The starting design is a 69-residue minibinder whose two helices, joined by a loop, lie along the helical surface of its target, the exodeoxyribonuclease 7 small subunit from Cyanobacteriota.

Target sequence: MPRAKKSADNWNYETSVEQVEAIITDLETGDLPLADIFEQFEKAVTELKKCDNFLQDKQQQAQLLIETLIPESDEQVS

Starting design: SRLERLMERLRRRAIRLWRVLRRFFTEYSRSGEGEALSASDVRRFERLAREAEEIARRAERILEEMERQ

Folding the sequences together gives this model.
Amino acid sequence: MPRAKKSADNWNYETSVEQVEAIITDLETGDLPLADIFEQFEKAVTELKKCDNFLQDKQQQAQLLIETLIPESDEQVS
Amino acid sequence: SRLERLMERLRRRAIRLWRVLRRFFTEYSRSGEGEALSASDVRRFERLAREAEEIARRAERILEEMERQ
Repeated sequence: MPRAKKSADNWNYETSVEQVEAIITDLETGDLPLADIFEQFEKAVTELKKCDNFLQDKQQQAQLLIETLIPESDEQVS
Repeated sequence: SRLERLMERLRRRAIRLWRVLRRFFTEYSRSGEGEALSASDVRRFERLAREAEEIARRAERILEEMERQ
């Protein structure tokens, strides 16, 4: 069954990375007050953390899937 | 490898953000016109820079592991 890509979270990696680049460009070219600079940096770091977590999740999910498919030491007591 | 490309993009963005953070911190420290950063602002810059650097270093380590297999 194909996965619906509409969920409450419309976040995706490519959009997030593009947003970080846009923030960096604004910081490099704009005359922003210090408070706005902090807000932009916080936003950019937050988005980078989401990207980081997403990619680590993808790696971990692939690893976990492999271990689930090979249940040699399945110690389910039931 | 698609995951490798995504990780490389993340690393590059983190490095660029880290460089911009350091530029601003240096600029504001150098300005010195009495509008010096507060101690809490300094800590905030340092935290943000460290977090960006950590992301870049983590991505680099994973990329190296993927290459070695």

The binder's first helix runs from target Tyr13 and Leu55, past Ile24 and Phe41, to Leu34. Its second helix returns along target Phe38, Val45 and Gln59, forming salt bridges with Glu42, Lys49 and Asp52. All structures and effects described here come from computation, not from experiment. Substitutions are always in the binder, and the starting design is the first running best.

## Round 1

Problem: What does Ala14Gly, in the first helix, do to the design?

Solution: The variant is predicted to bind worse and is set aside. Alanine and glycine both only graze target Leu48, so the contacts do not explain the loss. Glycine's flexibility may make the helix less stable.

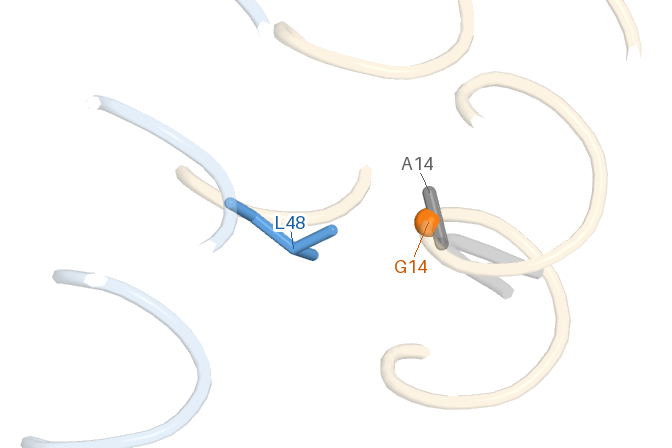
Ala14Gly beside target Leu48, with the old side chain in gray, the new in orange and the target's residues in blue. Dashes in these pictures mark polar contacts in a single prediction; the text counts only contacts that most of the models share.

## Round 2

Problem: How does Leu6Tyr/Leu10Tyr/Leu21Gln/Tyr28Phe, all in the first helix, compare with the running best?

Solution: It is far less likely to bind, by the model, and is dropped. No reliable bound arrangement emerges. Previously, binder Leu6 lay against target Tyr13 and Leu55, Leu10 against Cys51, Asp52 and Leu55, Leu21 against Phe41, and Tyr28 against Leu34. Rigid rings may crowd the space the leucines filled, and glutamine may suit Phe41 poorly, but no single substitution can be blamed.

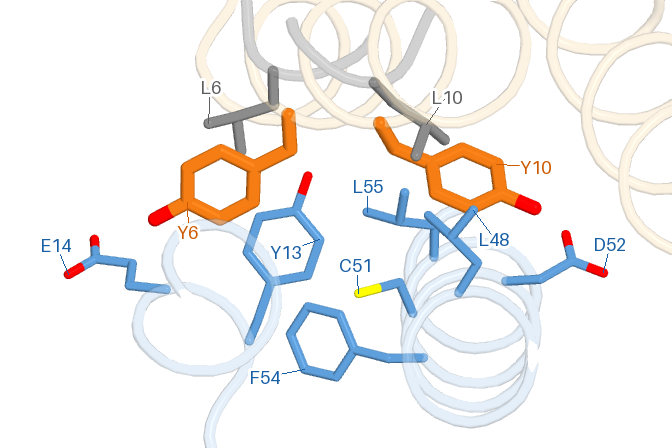
Leu10Tyr and Leu6Tyr with target Tyr13, Cys51, Asp52 and Leu55.

## Round 3

Problem: What follows from Arg16Ile/Tyr28Phe/Arg47Ser/Arg58Gln, spread over both helices?

Solution: This is expected to be a weaker binder, so the running best stands. Binder Ile16 keeps the contact with target Ile24, and Phe28 reaches Ile37 as well as Leu34. However, Ser47 gives up the salt bridge to target Glu42, and Gln58 trades the one to Asp52 for a hydrogen bond to Gln56. Lost charge pairing is a plausible cause, though it is not isolated here.

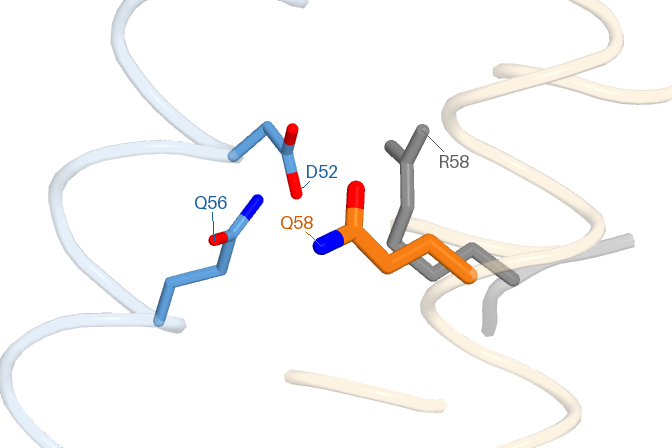
Arg58Gln with target Asp52 and Gln56.

## Round 4

Problem: How does Leu6Arg, near the start of the first helix, fare?

Solution: It is predicted to bind better and becomes the running best. Arginine preserves leucine's contacts with target Tyr13 and Leu55, including the backbone hydrogen bond to Tyr13, and adds a salt bridge to Glu14. Its hydrocarbon stem apparently stands in for leucine while its charged tip reaches the acid. Farther away, binder Gln69 gains a hydrogen bond to target Gln63.

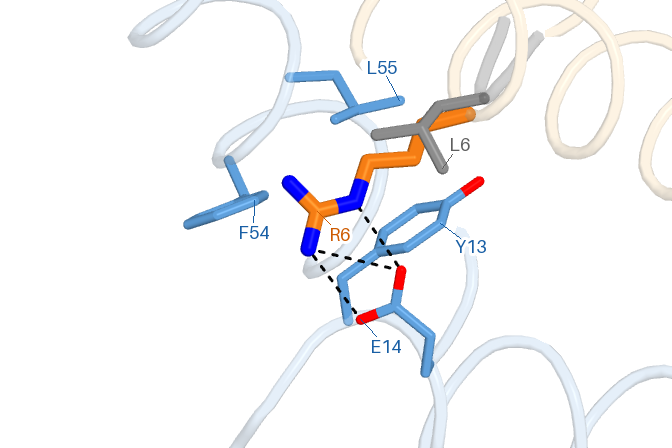
Leu6Arg with target Tyr13, Glu14 and Leu55.

## Round 5

Problem: What is the effect of Phe24Gln, late in the first helix?

Solution: Predicted binding is about the same, and the substitution is not kept. The ring rested against target Leu27, Ile37 and Phe41. Glutamine still meets Phe41 and hydrogen-bonds to the backbone of Leu27, while binder Leu48 gains contact with target Phe38. These gains may offset the lost nonpolar surface.

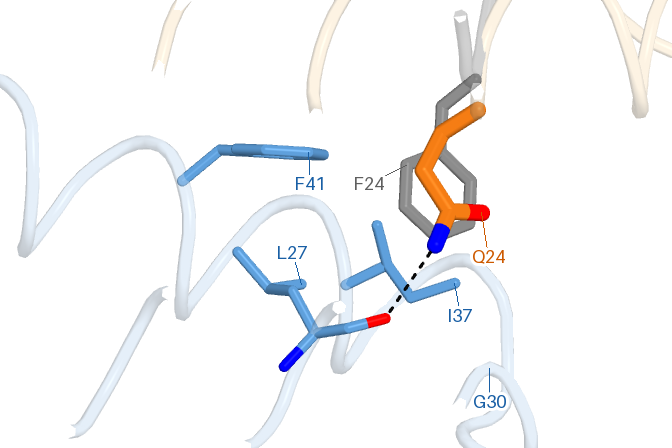
Phe24Gln with target Leu27, Ile37 and Phe41.

## Round 6

Problem: What happens with Glu33Arg, a charge reversal in the loop?

Solution: The variant is about as likely to bind, by the model, and the running best stays. Neither side chain makes lasting contact with the target, which probably explains why the charge matters so little.

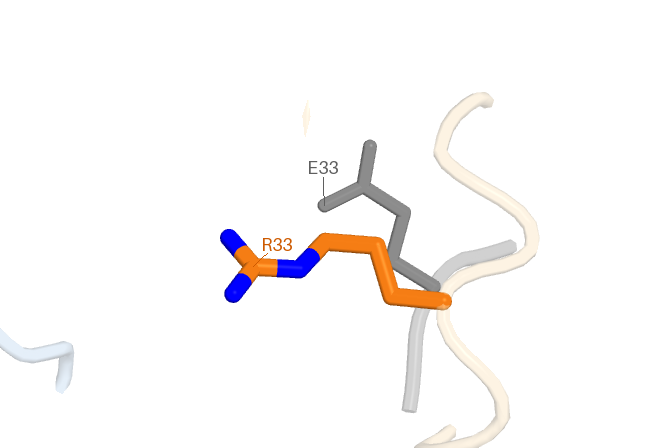
Glu33Arg, with no target residue near enough to be drawn.

## Round 7

Problem: Where does Arg16Gln/Leu17Ala/Leu48Ile/Arg58Ala, involving both helices, leave the design?

Solution: It is expected to be a much weaker binder and is discarded. The model cannot place it with confidence. In the running best, binder Leu17 fills a nonpolar patch formed by target Ile24, Phe41, Ala44, Val45 and Leu48, which alanine is probably too short to cover. Binder Arg16 and Arg58 pair with target Glu28 and Asp52, and binder Leu48 lies against Glu42 and Val45. Any of these changes could contribute.

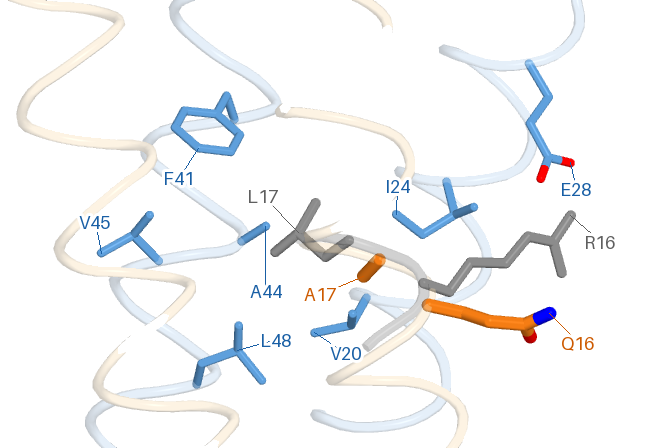
Leu17Ala and Arg16Gln with target Ile24, Glu28, Phe41, Ala44, Val45 and Leu48.

## Round 8

Problem: How does Arg58Tyr, in the second helix, change the prediction?

Solution: The design is predicted to bind worse, so arginine stays. Tyrosine still touches target Gln56 but loses the contact and salt bridge with Asp52. Elsewhere, binder Phe45 parts from target Leu34, and Gln69 loses its hydrogen bond to Gln63. This lone substitution suggests that the positive charge near Asp52 matters, consistent with rounds 3 and 7.

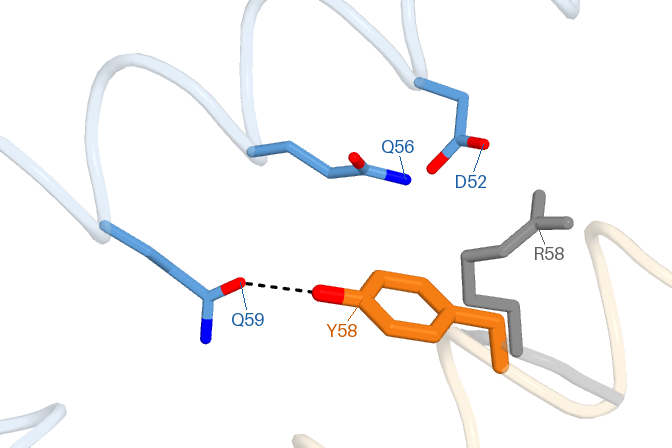
Arg58Tyr with target Asp52, Gln56 and Gln59.

## Round 9

Problem: What does Val20Glu, in the first helix, do?

Solution: Binding becomes far less likely, by the model, and valine is retained. The variant finds no dependable position on the target. Binder Val20 sat between target Glu28 and Phe41, so glutamate would probably bury a negative charge against an aromatic ring and beside another acid.

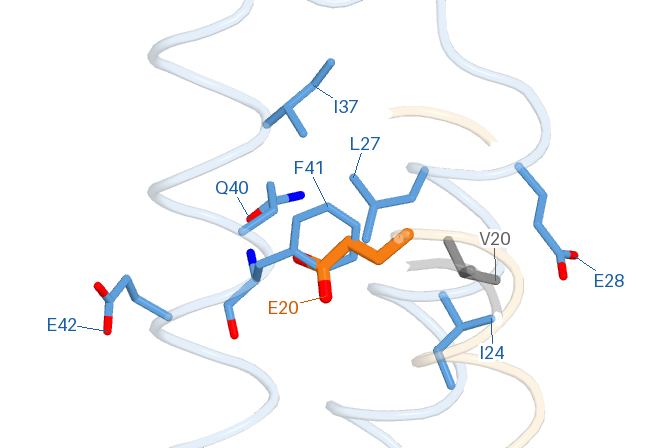
Val20Glu laid onto the earlier design's pose, with target Ile24, Leu27, Glu28 and Phe41.

## Round 10

Problem: How does Val20Ala/Leu21Asp/Arg23Glu/Tyr28His, all in the first helix, fare?

Solution: It is predicted to bind far worse and is dropped. Its placement is too uncertain to give new contacts. Binder Val20 and Leu21 both covered target Phe41, Arg23 brushed Glu28, and Tyr28 met Leu34 and Ile37. Together, the substitutions strip nonpolar surface and bring acids toward Phe41 and Glu28, a likely mismatch whose parts cannot be separated.

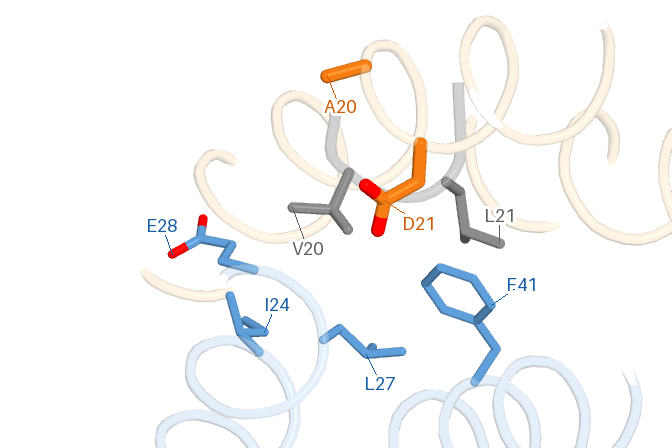
Val20Ala and Leu21Asp laid onto the earlier design's pose, with target Ile24, Leu27, Glu28 and Phe41.

## Round 11

Problem: What comes of Leu3Met/Phe24Pro/Leu37Asn/Glu51Gln, in both helices and the loop?

Solution: A much weaker binder is expected, and the running best is unchanged. Binder Pro24 loses hold of target Leu27, Ile37 and Phe41, and Asn37 leaves Leu34. Gln51 keeps target Val45 but not the salt bridge to Lys49, while Met3 keeps Lys58 and shifts from Gln59 to Leu55. Since glutamine was tolerated at position 24, proline's tendency to break helices is a reasonable suspect, though unproven.

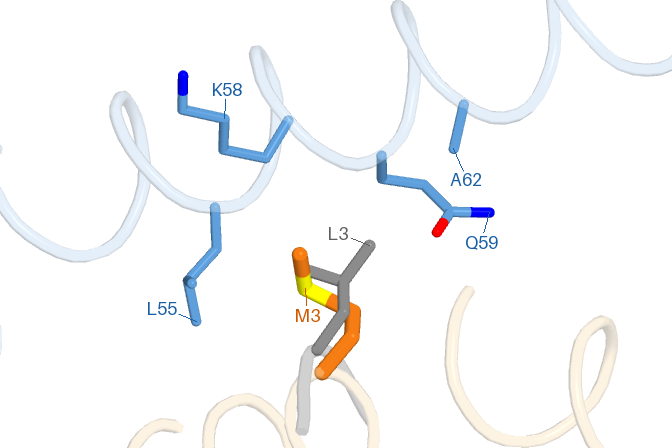
Leu3Met with target Leu55, Lys58, Gln59 and Ala62.

## Round 12

Problem: What is the effect of Asp41Glu, early in the second helix?

Solution: Expected binding strength hardly moves, and aspartate stays. Both side chains lean on target Phe38 and carry the same charge. The extra methylene group finds no new partner.

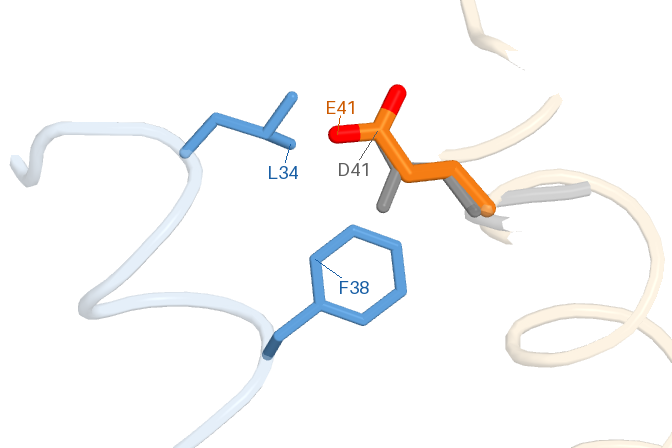
Asp41Glu with target Leu34 and Phe38.

## Round 13

Problem: How does Leu3Met/Arg9Thr/Leu10Gln/Phe45Val, spanning both helices, compare?

Solution: It is predicted to bind about equally well and is not adopted. Binder Thr9 loses target Val17 and the salt bridge to Glu21, Met3 keeps only Lys58, and Val45 keeps only Phe38. Gln10 leaves target Cys51 and Asp52 but still touches Leu55 and hydrogen-bonds to the backbone of Leu48. That bond may help compensate, along with new contacts from binder Arg13, Val20 and Phe24 to target Val17, Leu27 and Leu34, respectively.

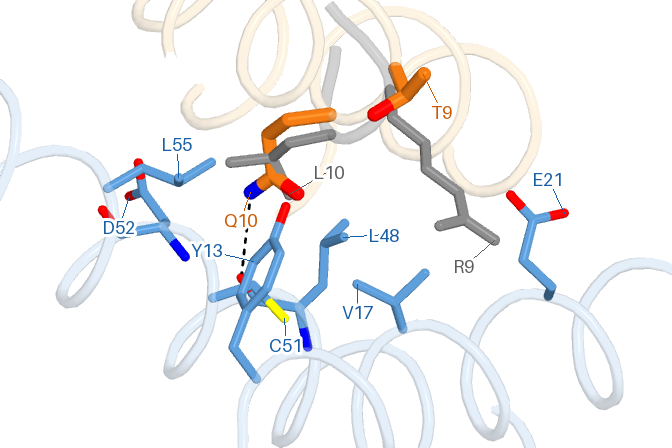
Leu10Gln and Arg9Thr with target Val17, Glu21, Leu48, Cys51, Asp52 and Leu55.

## Round 14

Problem: What does Glu4Leu/Arg13Val/Tyr28Phe/Ile62Ser, spread over both helices, do?

Solution: This is expected to be a stronger binder and becomes the running best. Binder Val13 gives up arginine's salt bridge to target Glu21 but nestles among Val17, Val20, Glu21 and Leu48, while binder Arg9 gains a salt bridge to Glu18. Ser62 replaces a nonpolar contact with target Gln59 by hydrogen bonds to Gln56 and Gln59. Phe28 keeps target Leu34 and Ile37, and position 4 stays off the interface. The new partners look well matched, but the gain belongs to the set as a whole.

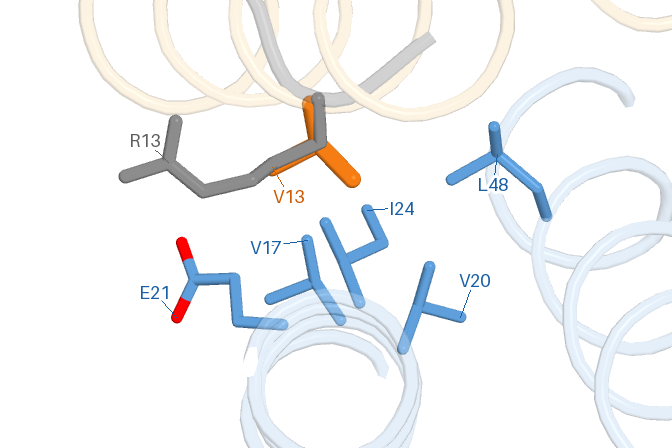
Arg13Val with target Val17, Val20, Glu21 and Leu48.

## Round 15

Problem: What follows from Arg2Lys/Phe24Gln/Arg47Trp/Glu51Arg, again in both helices?

Solution: The modelled likelihood of binding is much the same, so nothing is carried forward. Binder Gln24 behaves as in round 5, and Lys2 just reaches target Glu14. Trp47 and Arg51 forfeit the salt bridges to target Glu42 and Lys49, while binder Arg58 gains a hydrogen bond to Asn53. Those bridges appear dispensable in this combination.

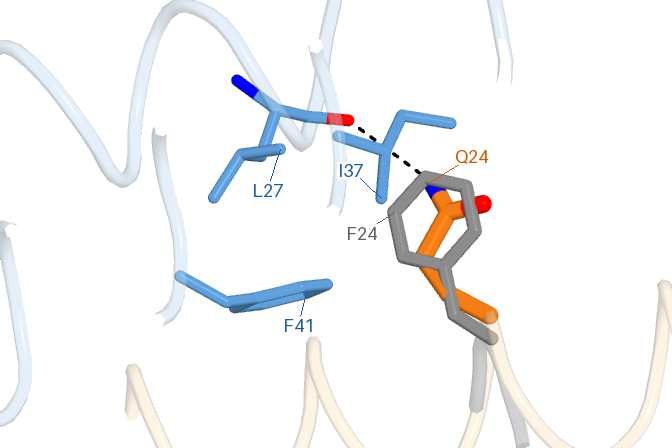
Phe24Gln with target Leu27, Ile37 and Phe41.

## Round 16

Problem: How does Val13Ser, in the first helix, fare?

Solution: Predicted binding stays roughly level, and valine remains. Serine exchanges the contacts with target Val17, Val20 and Leu48 for a hydrogen bond to Glu21, and binder Arg9 loses its bridge to Glu18. Valine's nonpolar contacts therefore seem replaceable, which cautions against crediting them for round 14.

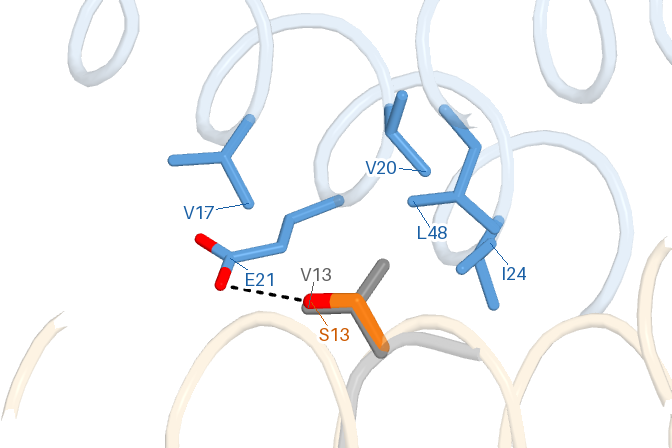
Val13Ser with target Val17, Val20, Glu21 and Leu48.

## Round 17

Problem: What is the effect of Arg16Glu/Phe24Lys/Glu65Leu/Met66Trp, two substitutions in each helix?

Solution: The model rates it about as likely to bind, and the running best holds. Binder Glu16 faces target Glu28 with like charge where arginine formed a salt bridge. Lys24 touches target Phe41 and hydrogen-bonds to the backbone of Leu27, and Leu65 makes no lasting contact. Trp66 hydrogen-bonds to target Gln59 and extends to Ala62 and Ile66, perhaps offsetting the repulsion.

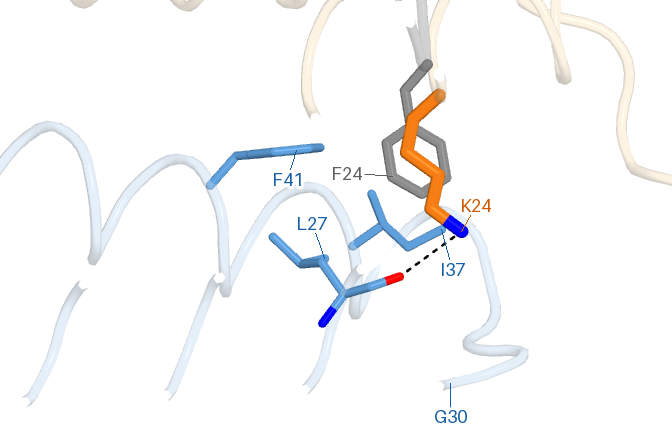
Phe24Lys with target Leu27, Ile37 and Phe41.

## The final design

The best design comes from round 14 and carries Glu4Leu/Leu6Arg/Arg13Val/Tyr28Phe/Ile62Ser. It is predicted to bind far better than the start, with a confidently modelled interface.

Final design: SRLLRRMERLRRVAIRLWRVLRRFFTEFSRSGEGEALSASDVRRFERLAREAEEIARRAERSLEEMERQ

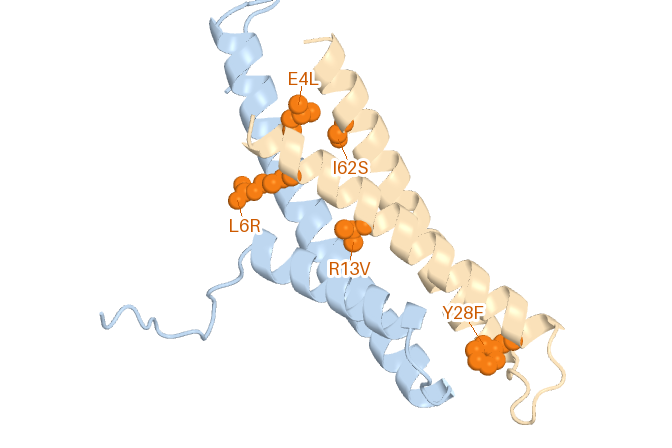
The final complex, with the target in pale blue, the binder in pale orange and side chains that differ from the start as orange spheres.

The predictions favor a nonpolar center, with binder Leu17, Val20 and Leu21 around target Phe41, flanked by Leu10 against Leu55 and Phe28 against Leu34 and Ile37. Of these, only Val20 was changed alone. At the edges they favor arginine at position 6, reaching target Glu14, and at position 58, pairing with Asp52. Valine or serine at position 13 and serine at 62, beside target Gln56 and Gln59, fit the best design, although their separate contributions to its gain are unknown.

There is latitude at binder position 24, where glutamine, and lysine in combination, can reach the target's backbone, as well as at loop position 33 and for either acid at 41. The predictions argue against an acid at position 20, glycine at 14 and loss of the positive charge at 58. On the less direct evidence of combined substitutions, they also disfavor proline at 24, shrinking Leu17 and making Leu21 polar.